# Fitting a nanobody to a NUDIX hydrolase

On this NUDIX hydrolase from Pelagibacterium, the nanobody covers a stretch of helix and the loops beside it. The helix presents a phenylalanine among polar and charged side chains, while the loops offer a leucine, a glutamate, a proline and an arginine. All structures and changes in binding described here are computed, not measured.

Target sequence: MKPDACSIALFHNLSVFIIQRRYEPFRGLWTLPGGRIEAGESPSECVTRELFEETGFLIEMPRHVLTETIGKGDKRFKLAVFAAIHPFRAPLPSDEIMAWDWTEPDHFAGLETTPNLGKIVRACAAHLEMYDGDL

Starting nanobody: QVQLQESGGGLVQAGGSLRLSCAASGYTVSTRASGWYRQAPGKEREFVAAILISGSTLYADSVKGRFTISRDNAKNTVYLQMNSLKPEDTAVYYCAAYDTETLEPDYWGQGTQVTVSS

Modelled complex:
């Protein structure tokens, strides 16, 4: 199955890294970093590139957690979601980012987020914890 | 104990090529991400290229298609092949190694000057 875009949940302890988008789609909403997959690029390569371009964060071997269809009708796209553990630090934010934060998912209620952000982040957190136990 | 030493800089005509080398000691280049950064006079240091432990590569938009980062594990060396050079590529080029715990470019070489004449 070929996803159209990718995003990544980066965790440090109980906090996840989120950004506020400057441009459409979802202008002004809080979400995970990510972007569209380029021709010839795997989803893992996409998420690595997009994260670095947007934040300056480097990651190795992100884990694919799920792929979800986002949107409705002819505006639908398939989003591959990855997760990784990352050191707590401030990004070097690109122009695409209005704001950023490391925050616990319980605090999402006070933010305007993209649809399903809390559900997606909780699935990513569960995957990382269950993966450690399954080795 | 991590040490990086750049070489290969110089003066070159626009449209020309140079290959920068970064000899590493105190670690094995395949065990860390490595990068190239540059700093033009009066500007902040900016990212140019990186090669990950996996071998995947990242490039700044301004150099995509013209520059290629690579590494030679046998020589413990990272390279930057710079083709189709432009006057705006003039800068001091720095090799960097990323710290394995913080994932920051914490280790830097002394820099090598690249000057592209028009």
């Amino acid at each position: 199955m070929k996803p159209d875009a990718c995003s990544i949940a980066l965790f440090h302890n109980l906090s996840v890294f989120i950004i506020q988008r400057r441009y459409e789609p979802f202008r002004g909403l809080w979400t995970l970093p990510g972007g569209r997959i380029e021709a010839g690029e795997s989803p893992s390569e996409c998420v690595t590139r997009e994260l670095f371009e947007e934040t300056g964060f480097l990651i190795e071997m992100p884990r694919h957690v799920l792929t979800e269809t986002i949107g409705k009708g002819d505006k639908r796209f398939k989003l591959a979601v990855f997760a990784a553990i990352h050191p707590f630090r401030a990004p070097l934010p690109s122009d695409e980012i209005m704001a950023w934060d490391w925050t616990e998912p319980d605090h999402f209620a006070g933010l305007e987020t993209t649809p399903n952000l809390g559900k997606i982040v909780r699935a990513c957190a569960a995957h990382l914890e269950m993966y450690d136990g399954d080795l | 104990q991590v040490q990086l030493q750049e070489s290969g800089g110089g003066l070159v005509q626009a449209g020309g090529s140079l290959r920068l080398s970064c000899a590493a000691s105190g670690y094995t280049v395949s065990t860390r991400a490595s990068g190239w950064y540059r700093q033009a006079p009066g500007k902040e240091r900016e990212f140019v290229a990186a090669i990950l432990i996996s071998g995947s590569t990242l490039y700044a938009d301004s150099v995509k298609g013209r520059f290629t980062i690579s590494r030679d594990n046998a020589k413990n060396t990272v390279y930057l092949q710079m083709n189709s050079l432009k006057p705006e590529d003039t800068a001091v080029y720095y090799c960097a190694a990323y710290d394995t715990e913080t994932l920051e470019p914490d280790y830097w070489g002394q820099g090598t000057q690249v000057t592209v004449s028009s």

Residues are numbered sequentially along each chain, not by an antibody scheme. Both chains have a Leu58.

At the start, the binder's framework Phe47 and CDR2 Leu58 rest against target Phe52, while framework Lys64 forms a salt bridge with target Glu53. Binder Leu52 and Tyr98 meet target Leu58, and binder Ile53 makes a backbone hydrogen bond to target Glu60. In CDR3, Thr102 and Glu104 engage target Arg89. Each mutant is built on the best design so far, the current lead, and compared with it.

## Thr31 to Ser

Changing threonine 31 to serine in CDR1 leaves predicted stability about the same, so the starting design remains the current lead. Neither side chain keeps a contact with the target, which probably explains why the lost methyl group matters little.

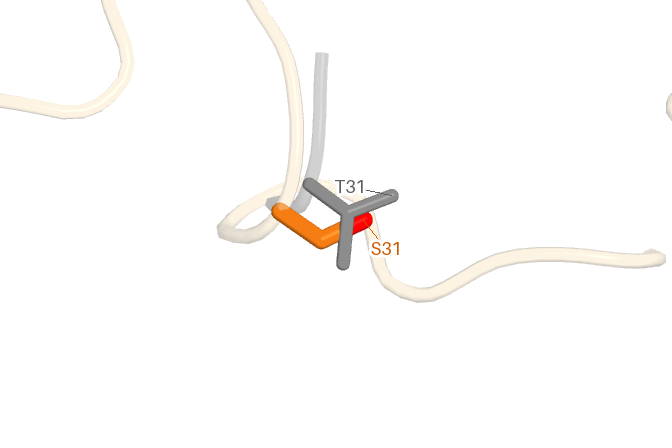
Threonine 31 to serine, with the old side chain gray and the new one orange; target residues, blue elsewhere, are too distant to appear. Throughout, dashed lines are the polar contacts of just the one model drawn; the text follows the consensus of the predictions, so the two can differ.

## Leu103 to Gln

Mutating leucine 103 to glutamine in CDR3 is predicted to stabilize the complex, and the mutation is kept. Both residues lie against target Pro87, so the contacts do not explain the gain. A polar amide may suit this loop surface better than a purely hydrophobic side chain.

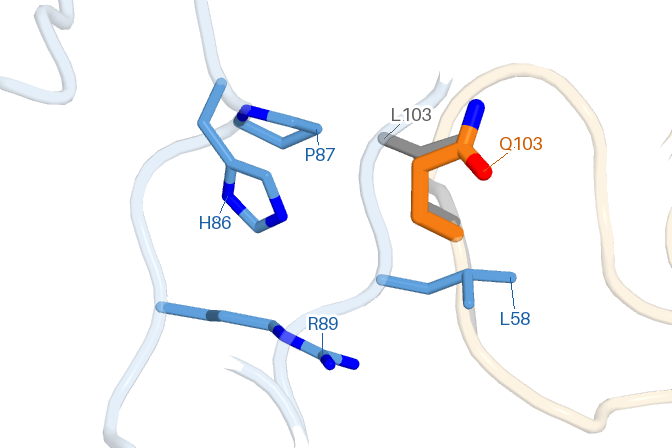
Leucine 103 to glutamine, with target Leu58, His86, Pro87 and Arg89.

## Leu52 to Asn, Leu58 to Asn, Glu104 to Tyr

A mutant combining leucine 52 to asparagine, leucine 58 to asparagine and glutamate 104 to tyrosine scores far below the current lead and is dropped. In the lead, binder Leu52 touches target Leu58 and Glu60, binder Leu58 covers target Thr48, Arg49 and Phe52, and Glu104 pairs with target Arg89. The mutant cannot be placed reliably. Making both CDR2 leucines polar plausibly removes useful hydrophobic packing, but no mutation can be blamed individually.

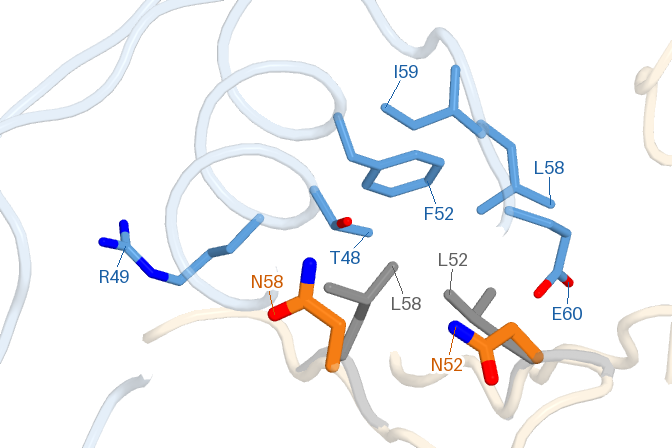
Leucines 52 and 58 to asparagine, overlaid on the earlier pose near target Arg49, Phe52, Leu58 and Glu60.

## Glu104 to Lys

Switching glutamate 104 to lysine scores level with the current lead, so glutamate stays. Lysine still lies along target Arg89 but cannot form the salt bridge. That even a charge reversal is tolerated suggests this CDR3 ion pair contributes little, as is common where water competes for the charges.

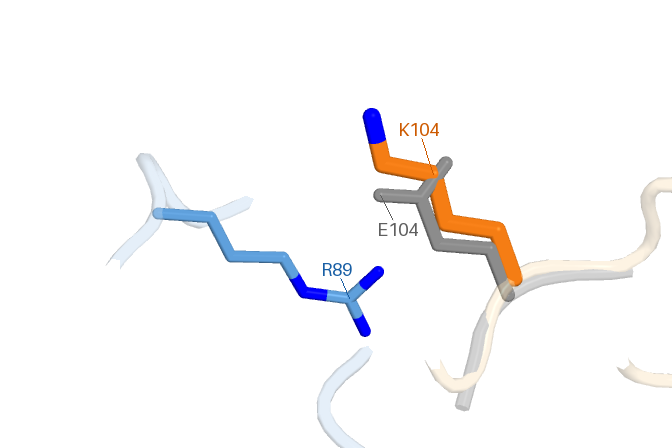
Glutamate 104 to lysine beside target Arg89.

## Ser56 to Met

The CDR2 mutation serine 56 to methionine scores above the current lead and is carried forward. Serine has no lasting contact, whereas methionine reaches Glu45, Thr48 and Arg49 on the target helix. Even charged residues have carbon-rich stems on which a flexible, nonpolar side chain can settle. This apparently outweighs the loss of binder Ser54's backbone hydrogen bond to target Glu60 and of binder Leu58's contact with target Thr48.

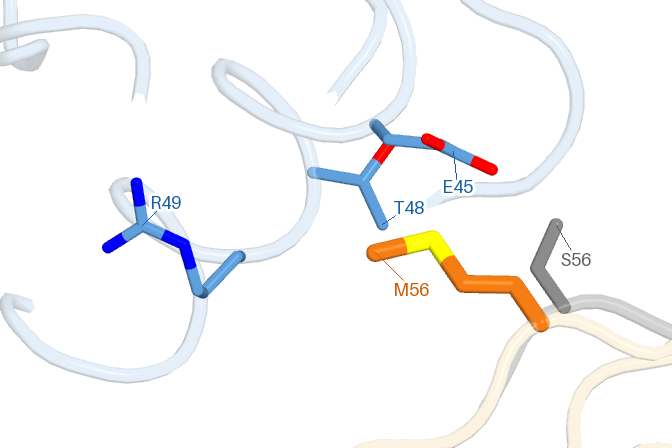
Serine 56 to methionine, with target Glu45, Thr48 and Arg49.

## Tyr98 to Ile

Changing tyrosine 98 to isoleucine in CDR3 is predicted to destabilize the complex, and the current lead stands. Either residue contacts target Leu58. Elsewhere, binder Gln103 gains packing against target Pro87, while binder Leu58 loses target Arg49. With these neighbors, the smaller isoleucine may fill the space less well than the ring.

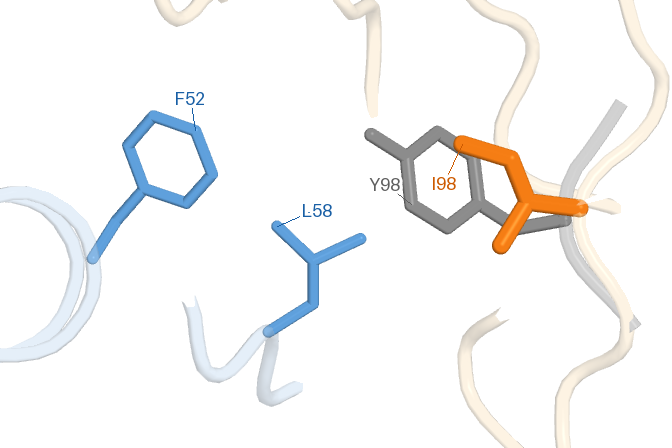
Tyrosine 98 to isoleucine, with target Phe52 and Leu58.

## Ala33 to Glu, Ile53 to Met, Leu58 to Pro, Glu104 to Tyr

Together, alanine 33 to glutamate, isoleucine 53 to methionine, leucine 58 to proline and glutamate 104 to tyrosine score far below the current lead, and none is kept. With no trustworthy pose, only the old contacts offer clues. Binder Ala33 sits near target Glu60, which could repel a new glutamate. Proline could distort CDR2 and disrupt packing against target Arg49 and Phe52. The mutations also alter residues that hold target Glu60 and Arg89, so the cause stays open.

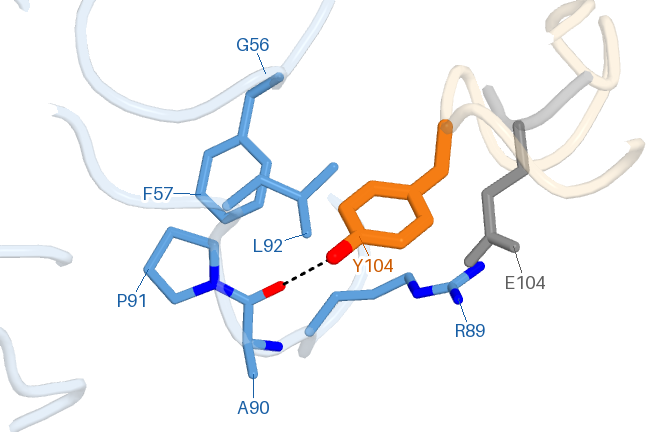
Glutamate 104 to tyrosine, with target residues including Gly56, Phe57 and Arg89.

## Ala33 to Val

On its own, alanine 33 to valine is predicted to destabilize the complex greatly and is set aside. This CDR1 alanine only grazes target Leu58 and Glu60, while valine presses against that leucine. More contact need not help: the branched side chain may crowd a spot that binder Tyr98 already occupies.

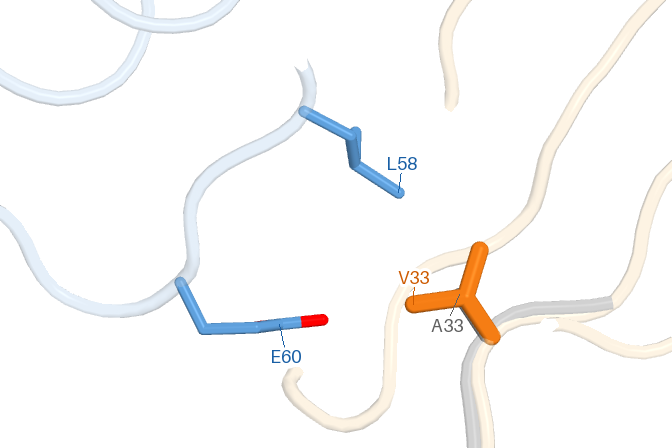
Alanine 33 to valine, with target Leu58 and Glu60.

## Ala33 to Val, Thr57 to Ala, Tyr98 to Ile, Thr100 to Leu

The mutant carrying alanine 33 to valine, threonine 57 to alanine, tyrosine 98 to isoleucine and threonine 100 to leucine scores above the current lead and replaces it. Binder Leu100 reaches target Leu58 and Glu60, where threonine had no steady contact. Ile98 still meets target Leu58, Val33 only brushes it, and position 57 stays out of contact. Binder Gln103 gains a hydrogen bond to that leucine's backbone and packs against it and target His86. Binder Leu52 and Glu104 lose their packing on target Leu58 and Arg89, respectively.

Two mutations that are unfavorable alone thus belong to a favorable set. Isoleucine may leave room for valine while Leu100 completes the hydrophobic cluster, but the credit belongs to the group.

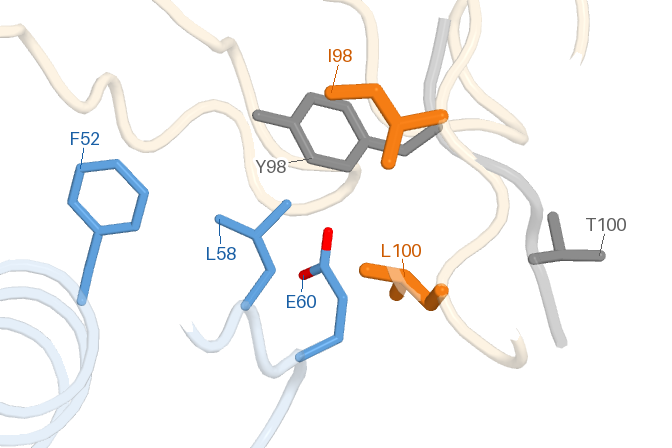
Threonine 100 to leucine and tyrosine 98 to isoleucine, with target Phe52, Leu58 and Glu60.

## Ser54 to Arg, Tyr59 to Pro, Glu101 to Asp

Combining serine 54 to arginine, tyrosine 59 to proline and glutamate 101 to aspartate is predicted to stabilize the complex, and all three pass into the current lead. Where serine hardly reaches target Glu60, arginine forms a salt bridge and backbone hydrogen bonds with it, and also hydrogen-bonds to target Ser44 and Thr48. Binder Leu100 loses its contact with Glu60. Binder positions 59 and 101 only skim target Phe52 and Pro87, respectively, before and after. Arginine's contacts are conspicuous, but this mutant cannot show which mutation matters.

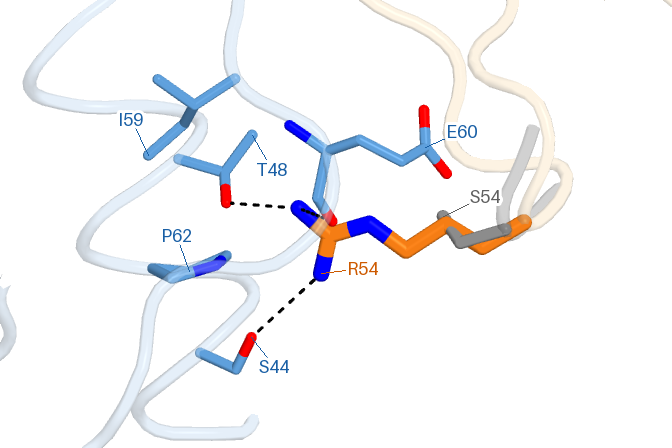
Serine 54 to arginine, with target Ser44, Thr48, Ile59, Glu60 and Pro62.

## Arg54 to Ser

Reverting arginine 54 to serine makes little predicted difference, and arginine stays. Its polar network disappears, while binder Leu52 and Leu100 pick up packing against target Glu60. That packing may compensate, or the arginine's bonds may barely repay the cost of shedding water. The preceding gain therefore seems to owe more to Pro59, Asp101 or both, although their contacts do not show why.

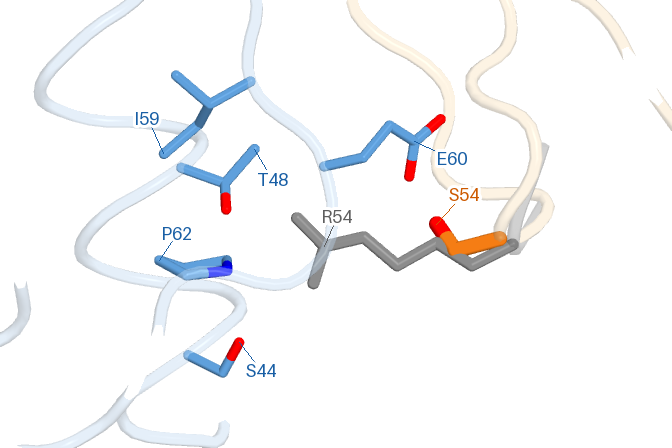
Arginine 54 to serine, with target Ser44, Thr48, Ile59, Glu60 and Pro62.

## Leu52 to Thr, Ile53 to Phe, Leu58 to Phe, Gln103 to Ala

Leucine 52 to threonine, isoleucine 53 to phenylalanine, leucine 58 to phenylalanine and glutamine 103 to alanine jointly score far below the current lead and are discarded. No dependable pose emerges. Binder Leu52 makes only light contact in the lead, but Ile53 holds target Glu60 and binder Leu58 meets target Phe52, sites where rigid rings may fit poorly. Alanine also lacks the amide with which Gln103 can bond to the target backbone. Any of these changes could contribute.

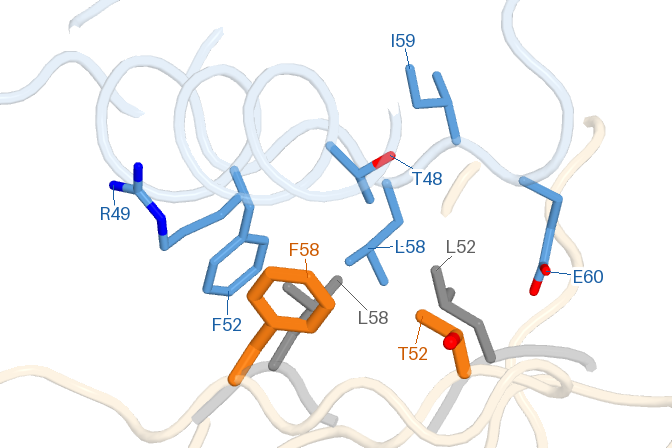
Leucine 58 to phenylalanine and leucine 52 to threonine, near target Thr48, Phe52, Leu58 and Glu60.

## Asp101 to Tyr

Mutating aspartate 101 to tyrosine is predicted to destabilize the complex, so aspartate remains. Both residues make only glancing contact with target Pro87. However, binder Ile98 loses its packing against target Leu58, even as Leu52 and Leu100 gain contact with target Glu60. The bulky ring may act indirectly by shifting CDR3.

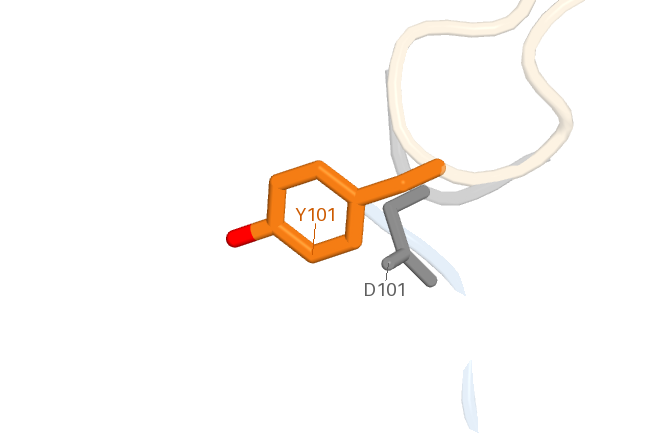
Aspartate 101 to tyrosine, with no target residue near enough to draw.

## Val33 to His, Leu52 to Tyr, Ile53 to Arg

With valine 33 to histidine, leucine 52 to tyrosine and isoleucine 53 to arginine, the mutant falls far below the current lead and is not kept. Its placement on the target is uncertain. All three original residues lie near target Glu60, with Ile53 bonded to it through the backbone. Enlarging them at once may overfill this part of the interface.

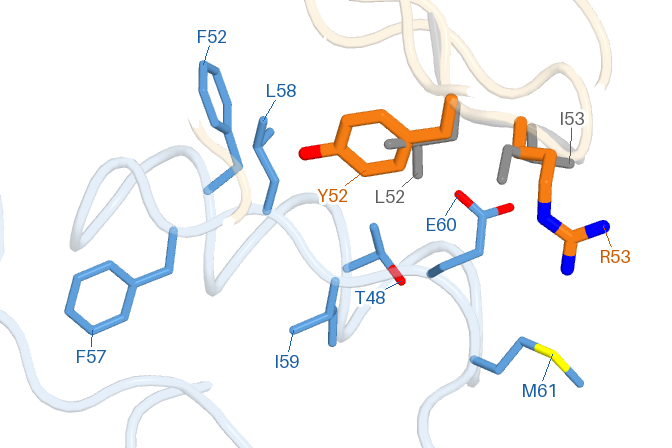
Leucine 52 to tyrosine and isoleucine 53 to arginine, overlaid on the earlier pose near target Phe52, Leu58, Ile59 and Glu60.

## Ile98 to Tyr

Returning isoleucine 98 to tyrosine is predicted to destabilize the complex severely, so isoleucine stays. Tyrosine still contacts target Leu58, but binder Val33 now presses on that leucine and Leu100 loses it. Binder Arg54 loses its salt bridge to target Glu60, Gln103 leaves target Arg89, and binder Asp61 approaches the like-charged target Glu53.

Tyrosine is thus preferred in the earlier design and isoleucine in this one. Both mutants that pair Val33 with Tyr98 fare very poorly, suggesting that these side chains compete for space.

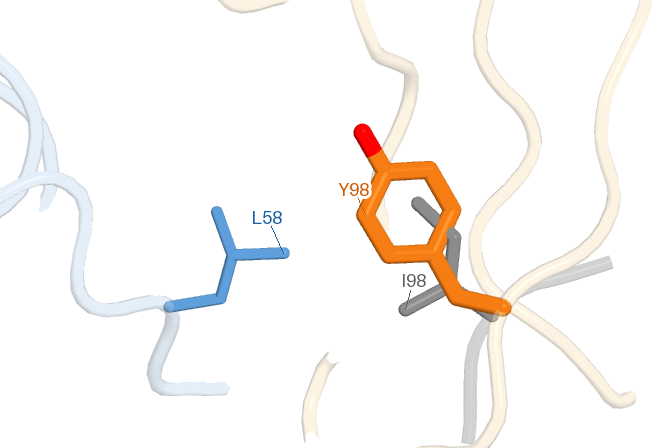
Isoleucine 98 to tyrosine beside target Leu58.

## Met56 to Val

Shortening methionine 56 to valine scores below the current lead, and methionine is retained. Valine scarcely reaches target Glu45 and Thr48 and misses Arg49. New contacts from binder Leu52 and Leu100 to target Glu60 do not make up the difference. Since serine also scores below methionine, reach appears to matter here.

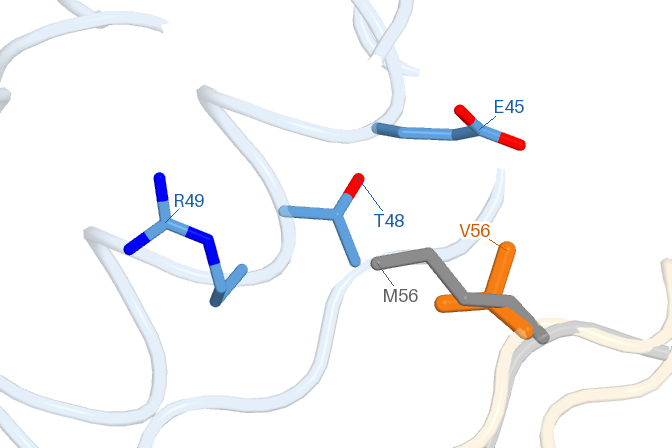
Methionine 56 to valine, with target Glu45, Thr48 and Arg49.

## What this target wants from a binder

The best design is the one formed by adding Arg54, Pro59 and Asp101 to the lead that already carries Val33, Met56, Ala57, Ile98, Leu100 and Gln103. It scores far above the start, and its interface is predicted with confidence.

Final nanobody: QVQLQESGGGLVQAGGSLRLSCAASGYTVSTRVSGWYRQAPGKEREFVAAILIRGMALPADSVKGRFTISRDNAKNTVYLQMNSLKPEDTAVYYCAAIDLDTQEPDYWGQGTQVTVSS

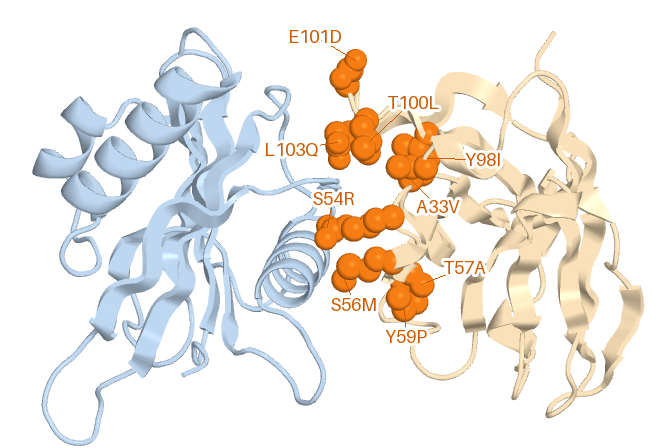
The final complex, with the target pale blue, the binder pale orange and side chains that differ from the start as orange spheres.

Along the target helix, the predictions favor a long, flexible, nonpolar side chain at binder position 56, with binder Phe47 and Leu58 retained against target Phe52. Around target Leu58, they favor aliphatic residues chosen as a set, Ile98 and Leu100 alongside Val33, and a glutamine at 103 that can hydrogen-bond to the target backbone. Binder Ile53 and Thr102 keep their backbone hydrogen bonds to target Glu60 and Arg89, and aspartate is preferred to tyrosine at binder position 101. The salt bridges from binder Arg54 and Glu104 each appear dispensable where tested.

The predictions argue against shortening binder Met56 and against pairing Val33 with Tyr98. They also suggest caution at binder Leu52, Ile53 and Leu58: every mutant altering them scores far lower, although none of these positions is tested alone.